# Mutating a minibinder against a WXG100 family protein

The target was a WXG100 family type VII secretion target from Chloroflexota.

Target sequence: MTEITVVDFNATESGAMTLIDVFENLQKQIAMIAFAMDHISETGRGEWIEALQDDMENLMDQIDNASVVAVELSEFLLNMVVTFRGYLTVDDDFGEDF

Starting binder: MKLKEILEALAEAVEYIEDAIKEIRDTIKEALENGDDEDLAEELAGEIAEIASNVELINYLLVEVSEEEE

The predicted pose of the binder on its target:
């Protein structure tokens, strides 16, 4: 009789915040790489750099799209934590009346 | 519930990120095979590997969050 799904609200909240931080770091890493490649492309380094720039722009777009969903997840988890804590307070009071 | 739908949407979005990383790695691999700026291509391969590692961390966090929320 293992319990029960006990939601660890601190772990859930921490995971959501870490997820957002990782996406922000990815966006920064890619922006730095894209900036460096623009400089290299201006020096006439070749067509493979231009193809790579297109691929990096697509990667940036996919990361941006995913980050929107990650924000929605984070907002959902935070709202759930607040709501569930409210239920625990009320249920505690009812339980004691038993 | 809406949580499952959001988690599935994020997992799908991450799959698109992984596909984009594969395209970048293929472009770099072709440059290395052709001998195009080998030092630069190797440096960029290292940078992309770090990005790929962060994407794997995202996948790990998705699993962790899914287990906490059931």
């Amino acid at each position: 009789m293992t319990e029960i799904t006990v939601v660890d609200f601190n772990a859930t909240e921490s995971g959501a915040m870490t997820l957002i931080d990782v996406f922000e770091n990815l966006q920064k890493q890619i922006a730095m790489i894209a900036f460096a490649m623009d400089h290299i492309s201006e020096t006439g380094r070749g067509e493979w750099i231009e193809a790579l720039q297109d691929d990096m722009e697509n990667l940036m777009d996919q990361i941006d799209n995913a980050s929107v969903v990650a924000v929605e997840l984070s907002e959902f988890l935070l709202n759930m934590v607040v709501t569930f804590r409210g239920y625990l307070t009320v249920d505690d009071d009812f339980g004691e009346d038993f | 519930m809406k949580l499952k739908e959001i988690l599935e949407a994020l997992a799908e979005a991450v799959e698109y990120i992984e596909d984009a990383i594969k395209e970048i790695r293929d472009t770099i691999k072709e440059a290395l095979e052709n001998g195009d700026d080998e030092d630069l291509a190797e440096e960029l391969a290292g940078e992309i590997a770090e990005i790929a590692s962060n994407v794997e961390l995202i996948n790990y966090l998705l699993v962790e969050v899914s287990e906490e929320e059931e």

All structures and binding outcomes below were predicted by computation, and none was measured.

## The two helices and their connecting loop

The first candidate carried the binder mutations I24T and E67K. Ile24, in the first helix, had packed against target Leu52, Asp55, Met56 and Leu59, while Glu67 had no stable contact. The candidate outperformed the starting design in silico and became the parent. Thr24 kept only Asp55 and Met56, and Lys67 remained free, but binder Ile17, Thr27 and Leu44 each gained a contact. A smaller residue at 24 may have let the helices settle closer.

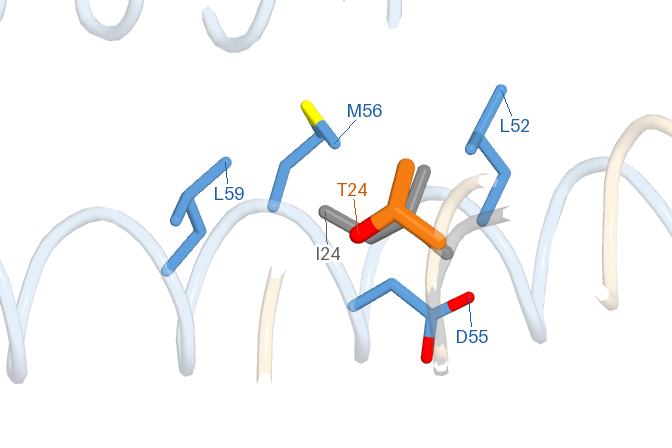
I24T beside target Leu52, Asp55, Met56 and Leu59, with the old side chain gray, the new one orange and target residues blue. Here and below, any dashes link polar atoms that lie close in one sampled model; the text follows the consensus of the predictions, so the two can differ.

M1E, L10A and L57A were tried together. Met1 had grazed target Glu72 and Phe76, Leu10 had lain among target Phe23, Ala66, Val69 and Ala70, and Leu57 had covered target Val22. Predicted affinity fell sharply. Ala10 only brushed Val69, and the other two new residues made no stable contact. Lost hydrophobic packing was a likely cause, though Glu1 might also have been repelled by Glu72.

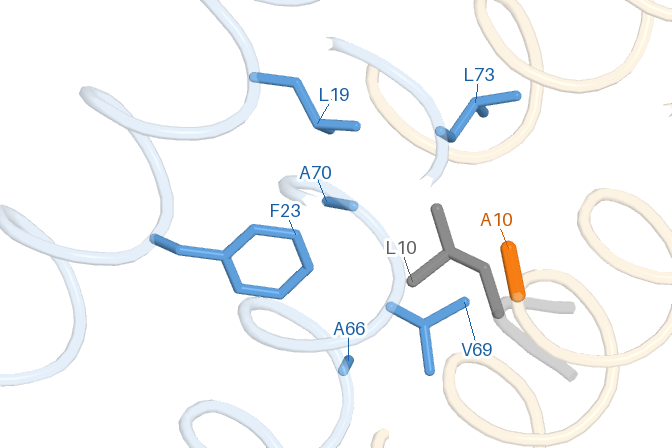
L10A with target Leu19, Phe23, Ala66, Val69, Ala70 and Leu73.

The next candidate combined R25Q, D36M and E68L. Arg25 had no steady partner, the loop residue Asp36 lay against target Trp48, and Glu68 skimmed target Val7, Asp8 and Thr12. This combination was superior by the score and became the parent. Gln25 stayed free, Met36 reached target Leu52 as well as Trp48, and Leu68 packed on Val7. Replacing carboxylates beside nonpolar surfaces plausibly outweighed the losses, which included a salt bridge from binder Asp37 to target Arg45.

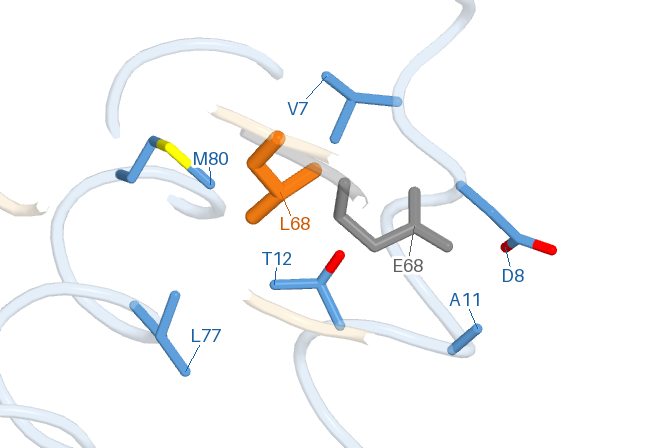
E68L with target Val7, Asp8, Ala11, Thr12, Leu77 and Met80.

## Around target Trp48 and the binder's ends

E23G and A31Q altered the first helix, where Glu23 had just reached target Asp55 and Ala31 had rested on target Trp48. The predicted effect was neutral, and the parent was retained. Gly23 still grazed Asp55 and Gln31 still met Trp48, while binder Leu10 lost target Phe23. Both positions appeared to allow some variation.

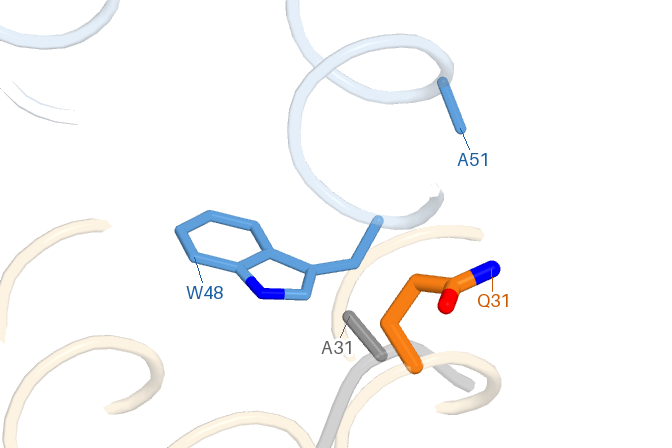
A31Q beside target Trp48 and Ala51.

In the candidate with L3A and E47Q, the original side chains had packed on target Phe76 and Ile33, respectively. It scored below the parent. Both replacements kept those partners, while binder Leu68 shifted from target Val7 to Thr12. Alanine presumably covered less of the Phe76 ring, although the cost could not be assigned to either mutation.

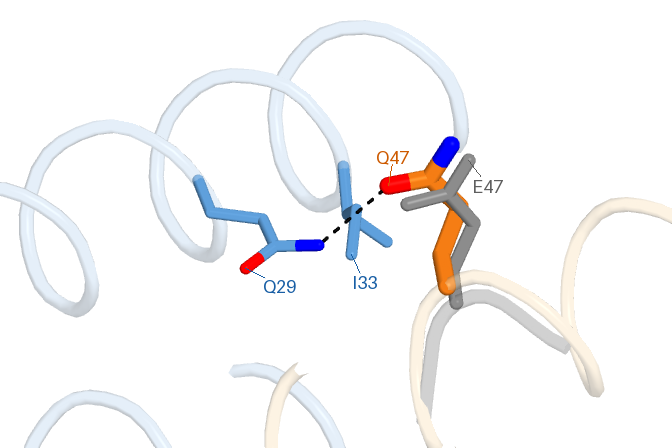
E47Q beside target Gln29 and Ile33.

A31V and N34V both lay near target Trp48, which Ala31 had packed against and Asn34 had touched lightly. The predicted effect was negative. Val31 retained the tryptophan, but Val34 had no steady contact. Since glutamine had been tolerated at 31, size alone was an unlikely explanation. Valine branches close to the backbone and may have suited the end of this helix poorly.

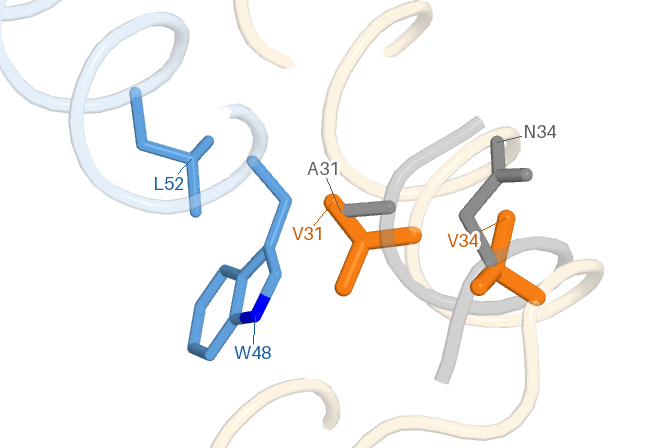
A31V and N34V with target Trp48 and Leu52.

At the binder's C terminus, K67F and E70D replaced two residues that had only brushed target Thr5. The candidate underperformed the parent in silico. Neither new side chain held a contact, so the phenylalanine apparently found nowhere to bury its ring. These small contact changes did not clearly explain the decline.

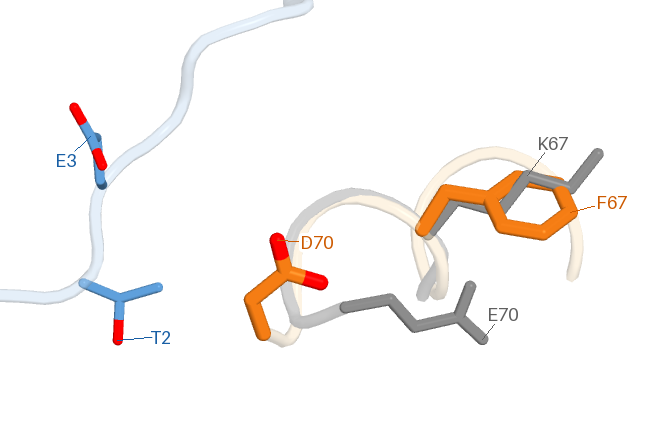
E70D and K67F with target Thr2 and Glu3.

## The middle of the interface

I17F was paired with T27R. Ile17 had packed on target Gln62, Ile63 and Ala66, while Thr27 had touched target Ala51 and Leu52 and hydrogen-bonded to Asp55. The pair scored far below the parent. Phe17 added target Phe23 and Leu59, and Arg27 formed a salt bridge with Asp55 but left Leu52. Meanwhile, binder Leu10 lost target Leu19 and Phe23, and binder Thr24 lost Asp55. The larger side chains probably gained their contacts by displacing well-seated neighbors.

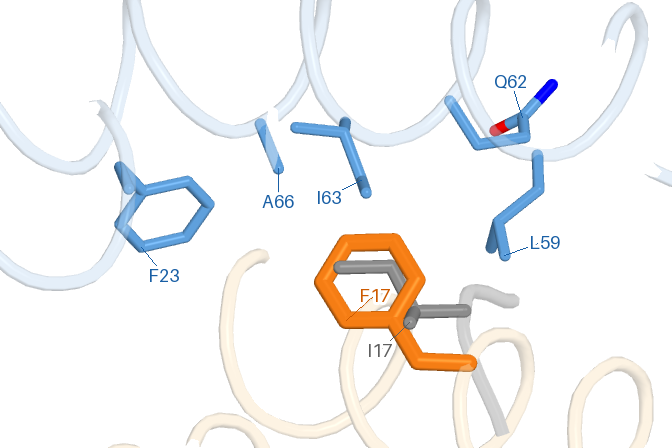
I17F among target Phe23, Leu59, Gln62, Ile63 and Ala66.

Another candidate introduced A20H and E23Y. Ala20 had sat against target Leu59, with Glu23 at the edge of target Asp55. Predicted affinity fell steeply. The binder adopted a different pose, in which neither new residue had a stable contact. Histidine may have been too large for the space at Leu59, though tyrosine could have contributed.

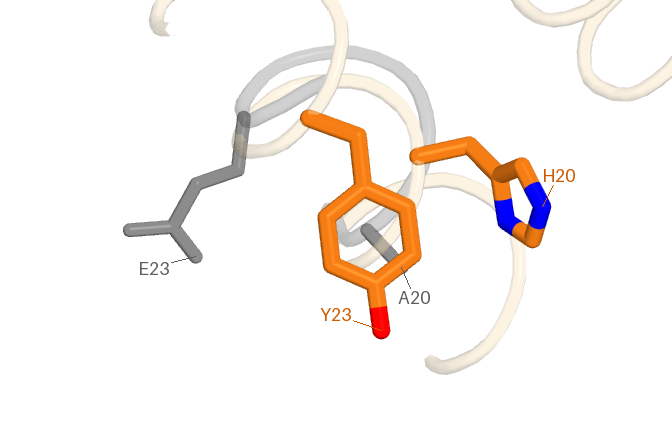
A20H and E23Y, with the old binder laid onto the new pose and no target residue near enough to draw.

L44V and V55E changed the second helix, where Leu44 had packed on target Leu52 and Val55 had grazed target Leu26. The result was markedly inferior by the score. Val44 scarcely reached Leu52, Glu55 found no partner, and binder Ile17 lost target Ala66. Shortening one hydrophobic side chain and placing a charge near the nonpolar face were both plausible liabilities.

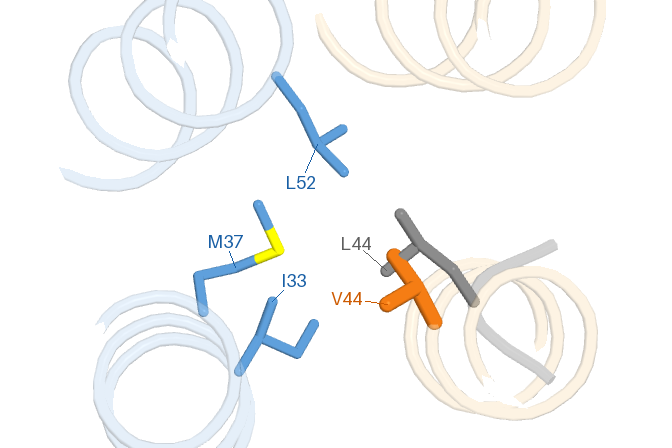
L44V with target Ile33, Met37 and Leu52.

A31Q appeared again, now with I48R. Ala31 had contacted target Trp48, and the binder's Ile48 had packed on target Met56. This candidate underperformed by a wide margin in silico. Gln31 kept Trp48, but Arg48 made no steady contact, and binder Thr24 and Met36 each lost one. Because A31Q had earlier been part of a neutral pair, suspicion fell on arginine, whose charge would be costly to bury beside methionine.

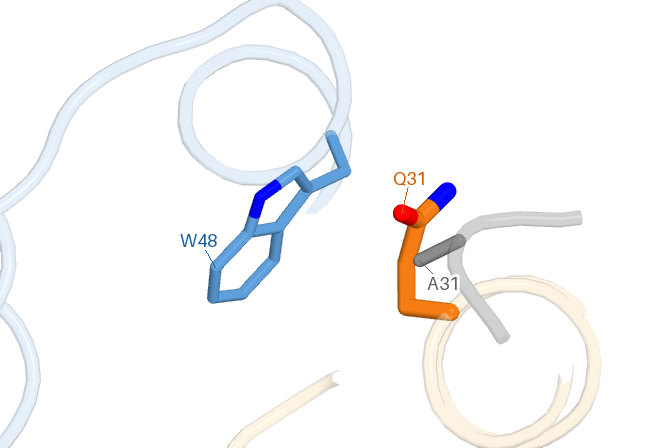
A31Q beside target Trp48.

L3F and T27M followed. Leu3 had lain on target Phe76, and Thr27 had held its hydrogen bond to target Asp55 alongside Ala51 and Leu52. The predicted effect was strongly negative. Phe3 added target Leu73, while Met27 kept Ala51 and Leu52 but lost Asp55. Binder Thr24, Leu44 and Ile48 also lost contacts. As with arginine, a long side chain at 27 may have disturbed the surrounding packing, although neither replacement was tested alone.

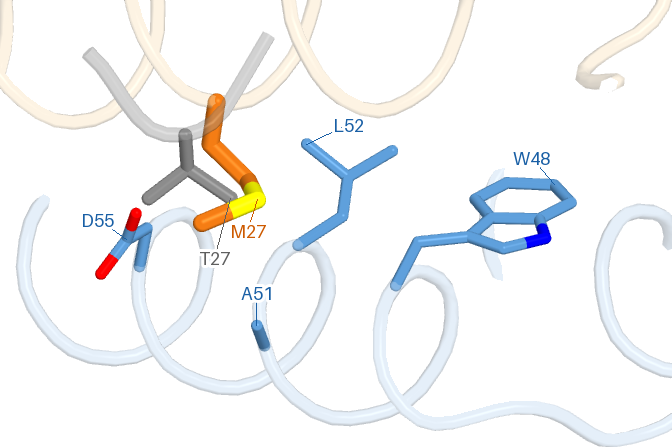
T27M with target Trp48, Ala51, Leu52 and Asp55.

## The binder's N-terminal region and the patch at target Leu26

M1R was combined with N54M. Met1 had made glancing contact with target Glu72 and Phe76, while Asn54 had packed on target Leu26 and hydrogen-bonded to Gln29. Predicted affinity rose, and this candidate became the parent. Arg1 formed a salt bridge with Glu72, Met54 extended across target Val22, Asn25, Leu26 and Gln29, and binder Glu50 now hydrogen-bonded to Gln29. Both the charge pairing and the broader packing could have helped.

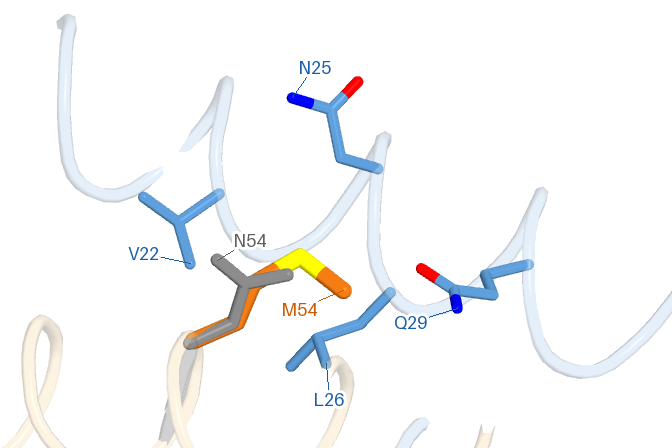
N54M with target Val22, Asn25, Leu26 and Gln29.

A further candidate carried M36F, the reversion M54N, and L57Y. Met36 had touched target Trp48 and Leu52, Met54 had spanned the Leu26 patch, and Leu57 had packed on target Val22. It was far inferior to the parent by the score. No reliable binding arrangement emerged, so contacts could not explain the result. Asn54 had been compatible with earlier parents, which suggested that one or both aromatic residues fitted poorly.

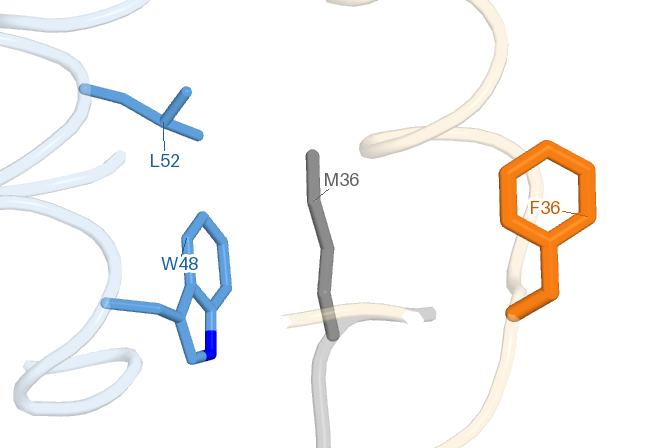
M36F near target Trp48 and Leu52, with the variant laid onto the earlier design's pose.

L7N and L10Q replaced two leucines with amides. Leu7 had packed on target Leu73, and Leu10 on target Leu19, Phe23, Ala66, Val69 and Ala70. The candidate scored about level with the parent, which was kept. Asn7 only grazed Leu73, but Gln10 packed on Phe23, Val69, Ala70 and Leu73 and hydrogen-bonded to the backbone of Ala66 and Ala70. Unlike alanine, glutamine could apparently fill this site, with hydrogen bonds offsetting the cost of burying its amide.

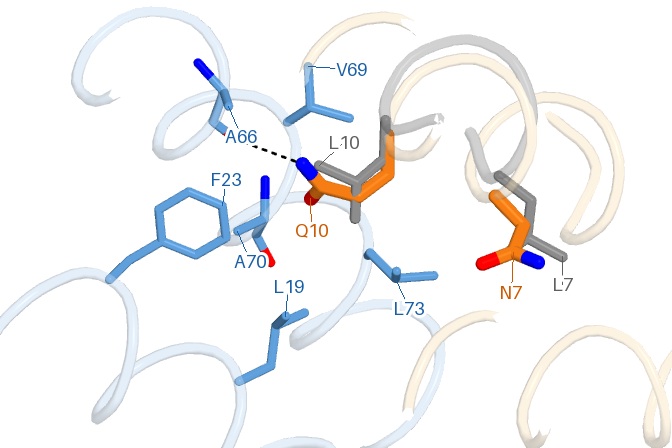
L10Q and L7N with target Leu19, Phe23, Ala66, Val69, Ala70 and Leu73.

L3E and M54Q changed the residues that had covered target Phe76 and the Leu26 patch, respectively. Predicted affinity dropped substantially. Glu3 remained against Phe76, but binder Ile6 lost that ring. Gln54 kept only target Val22 and Leu26, and binder Glu47 lost a backbone hydrogen bond to target Gln29. Both hydrophobic patches probably suffered from receiving more polar partners.

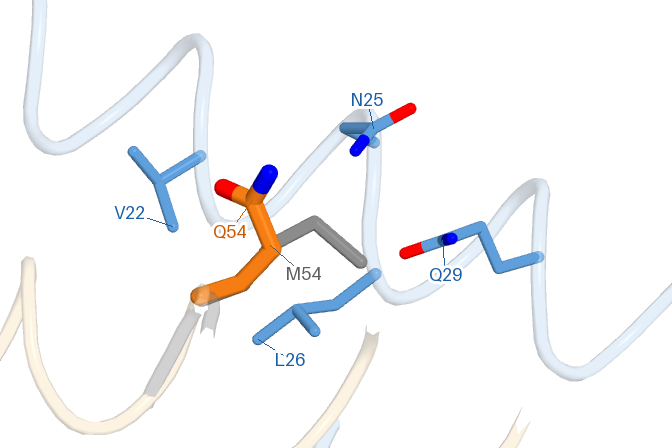
M54Q with target Val22, Asn25, Leu26 and Gln29.

## The interface as a whole

The best design was the parent established by M1R and N54M, which also carried I24T, R25Q, D36M, E67K and E68L. It scored far above the starting binder, and its interface was predicted with confidence.

Final binder: RKLKEILEALAEAVEYIEDAIKETQDTIKEALENGMDEDLAEELAGEIAEIASMVELINYLLVEVSKLEE

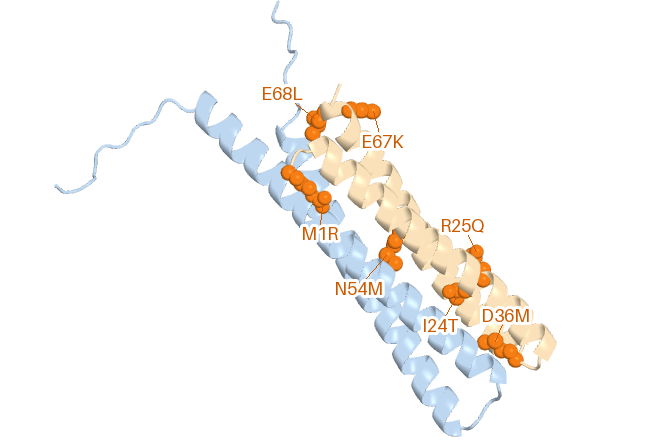
The final complex, with the target pale blue, the binder pale orange and side chains that differ from the start as orange spheres.

The predictions favored a mostly aliphatic face across both binder helices, although mutations came in groups and individual preferences remained inferences. In the first helix, Leu3 and Ile6 covered target Phe76, Ile17 met target Ile63, and position 10 favored a side chain of leucine's size, with glutamine tolerated. Small residues suited the stretch along target Leu52 to Leu59: Ala20, Thr24 and Thr27, the last hydrogen-bonded to target Asp55.

In the loop and second helix, the favored residues were Met36 and Leu44 against target Leu52, Ile48 against target Met56, Met54 and Leu57 over target Val22, and Leu68 on target Val7. Binder Ile51, Ile58, Leu61 and Val65 completed this face but were never varied. Charge appeared useful at the edge, where binder Arg1 paired with target Glu72.

The predictions disfavored candidates that shortened the packing residues at binder positions 3, 10, 44 or 57, put charges at 3, 48 or 55, or added bulk at 17, 20 or 27. Extra contacts from a large side chain were not enough when its neighbors lost theirs.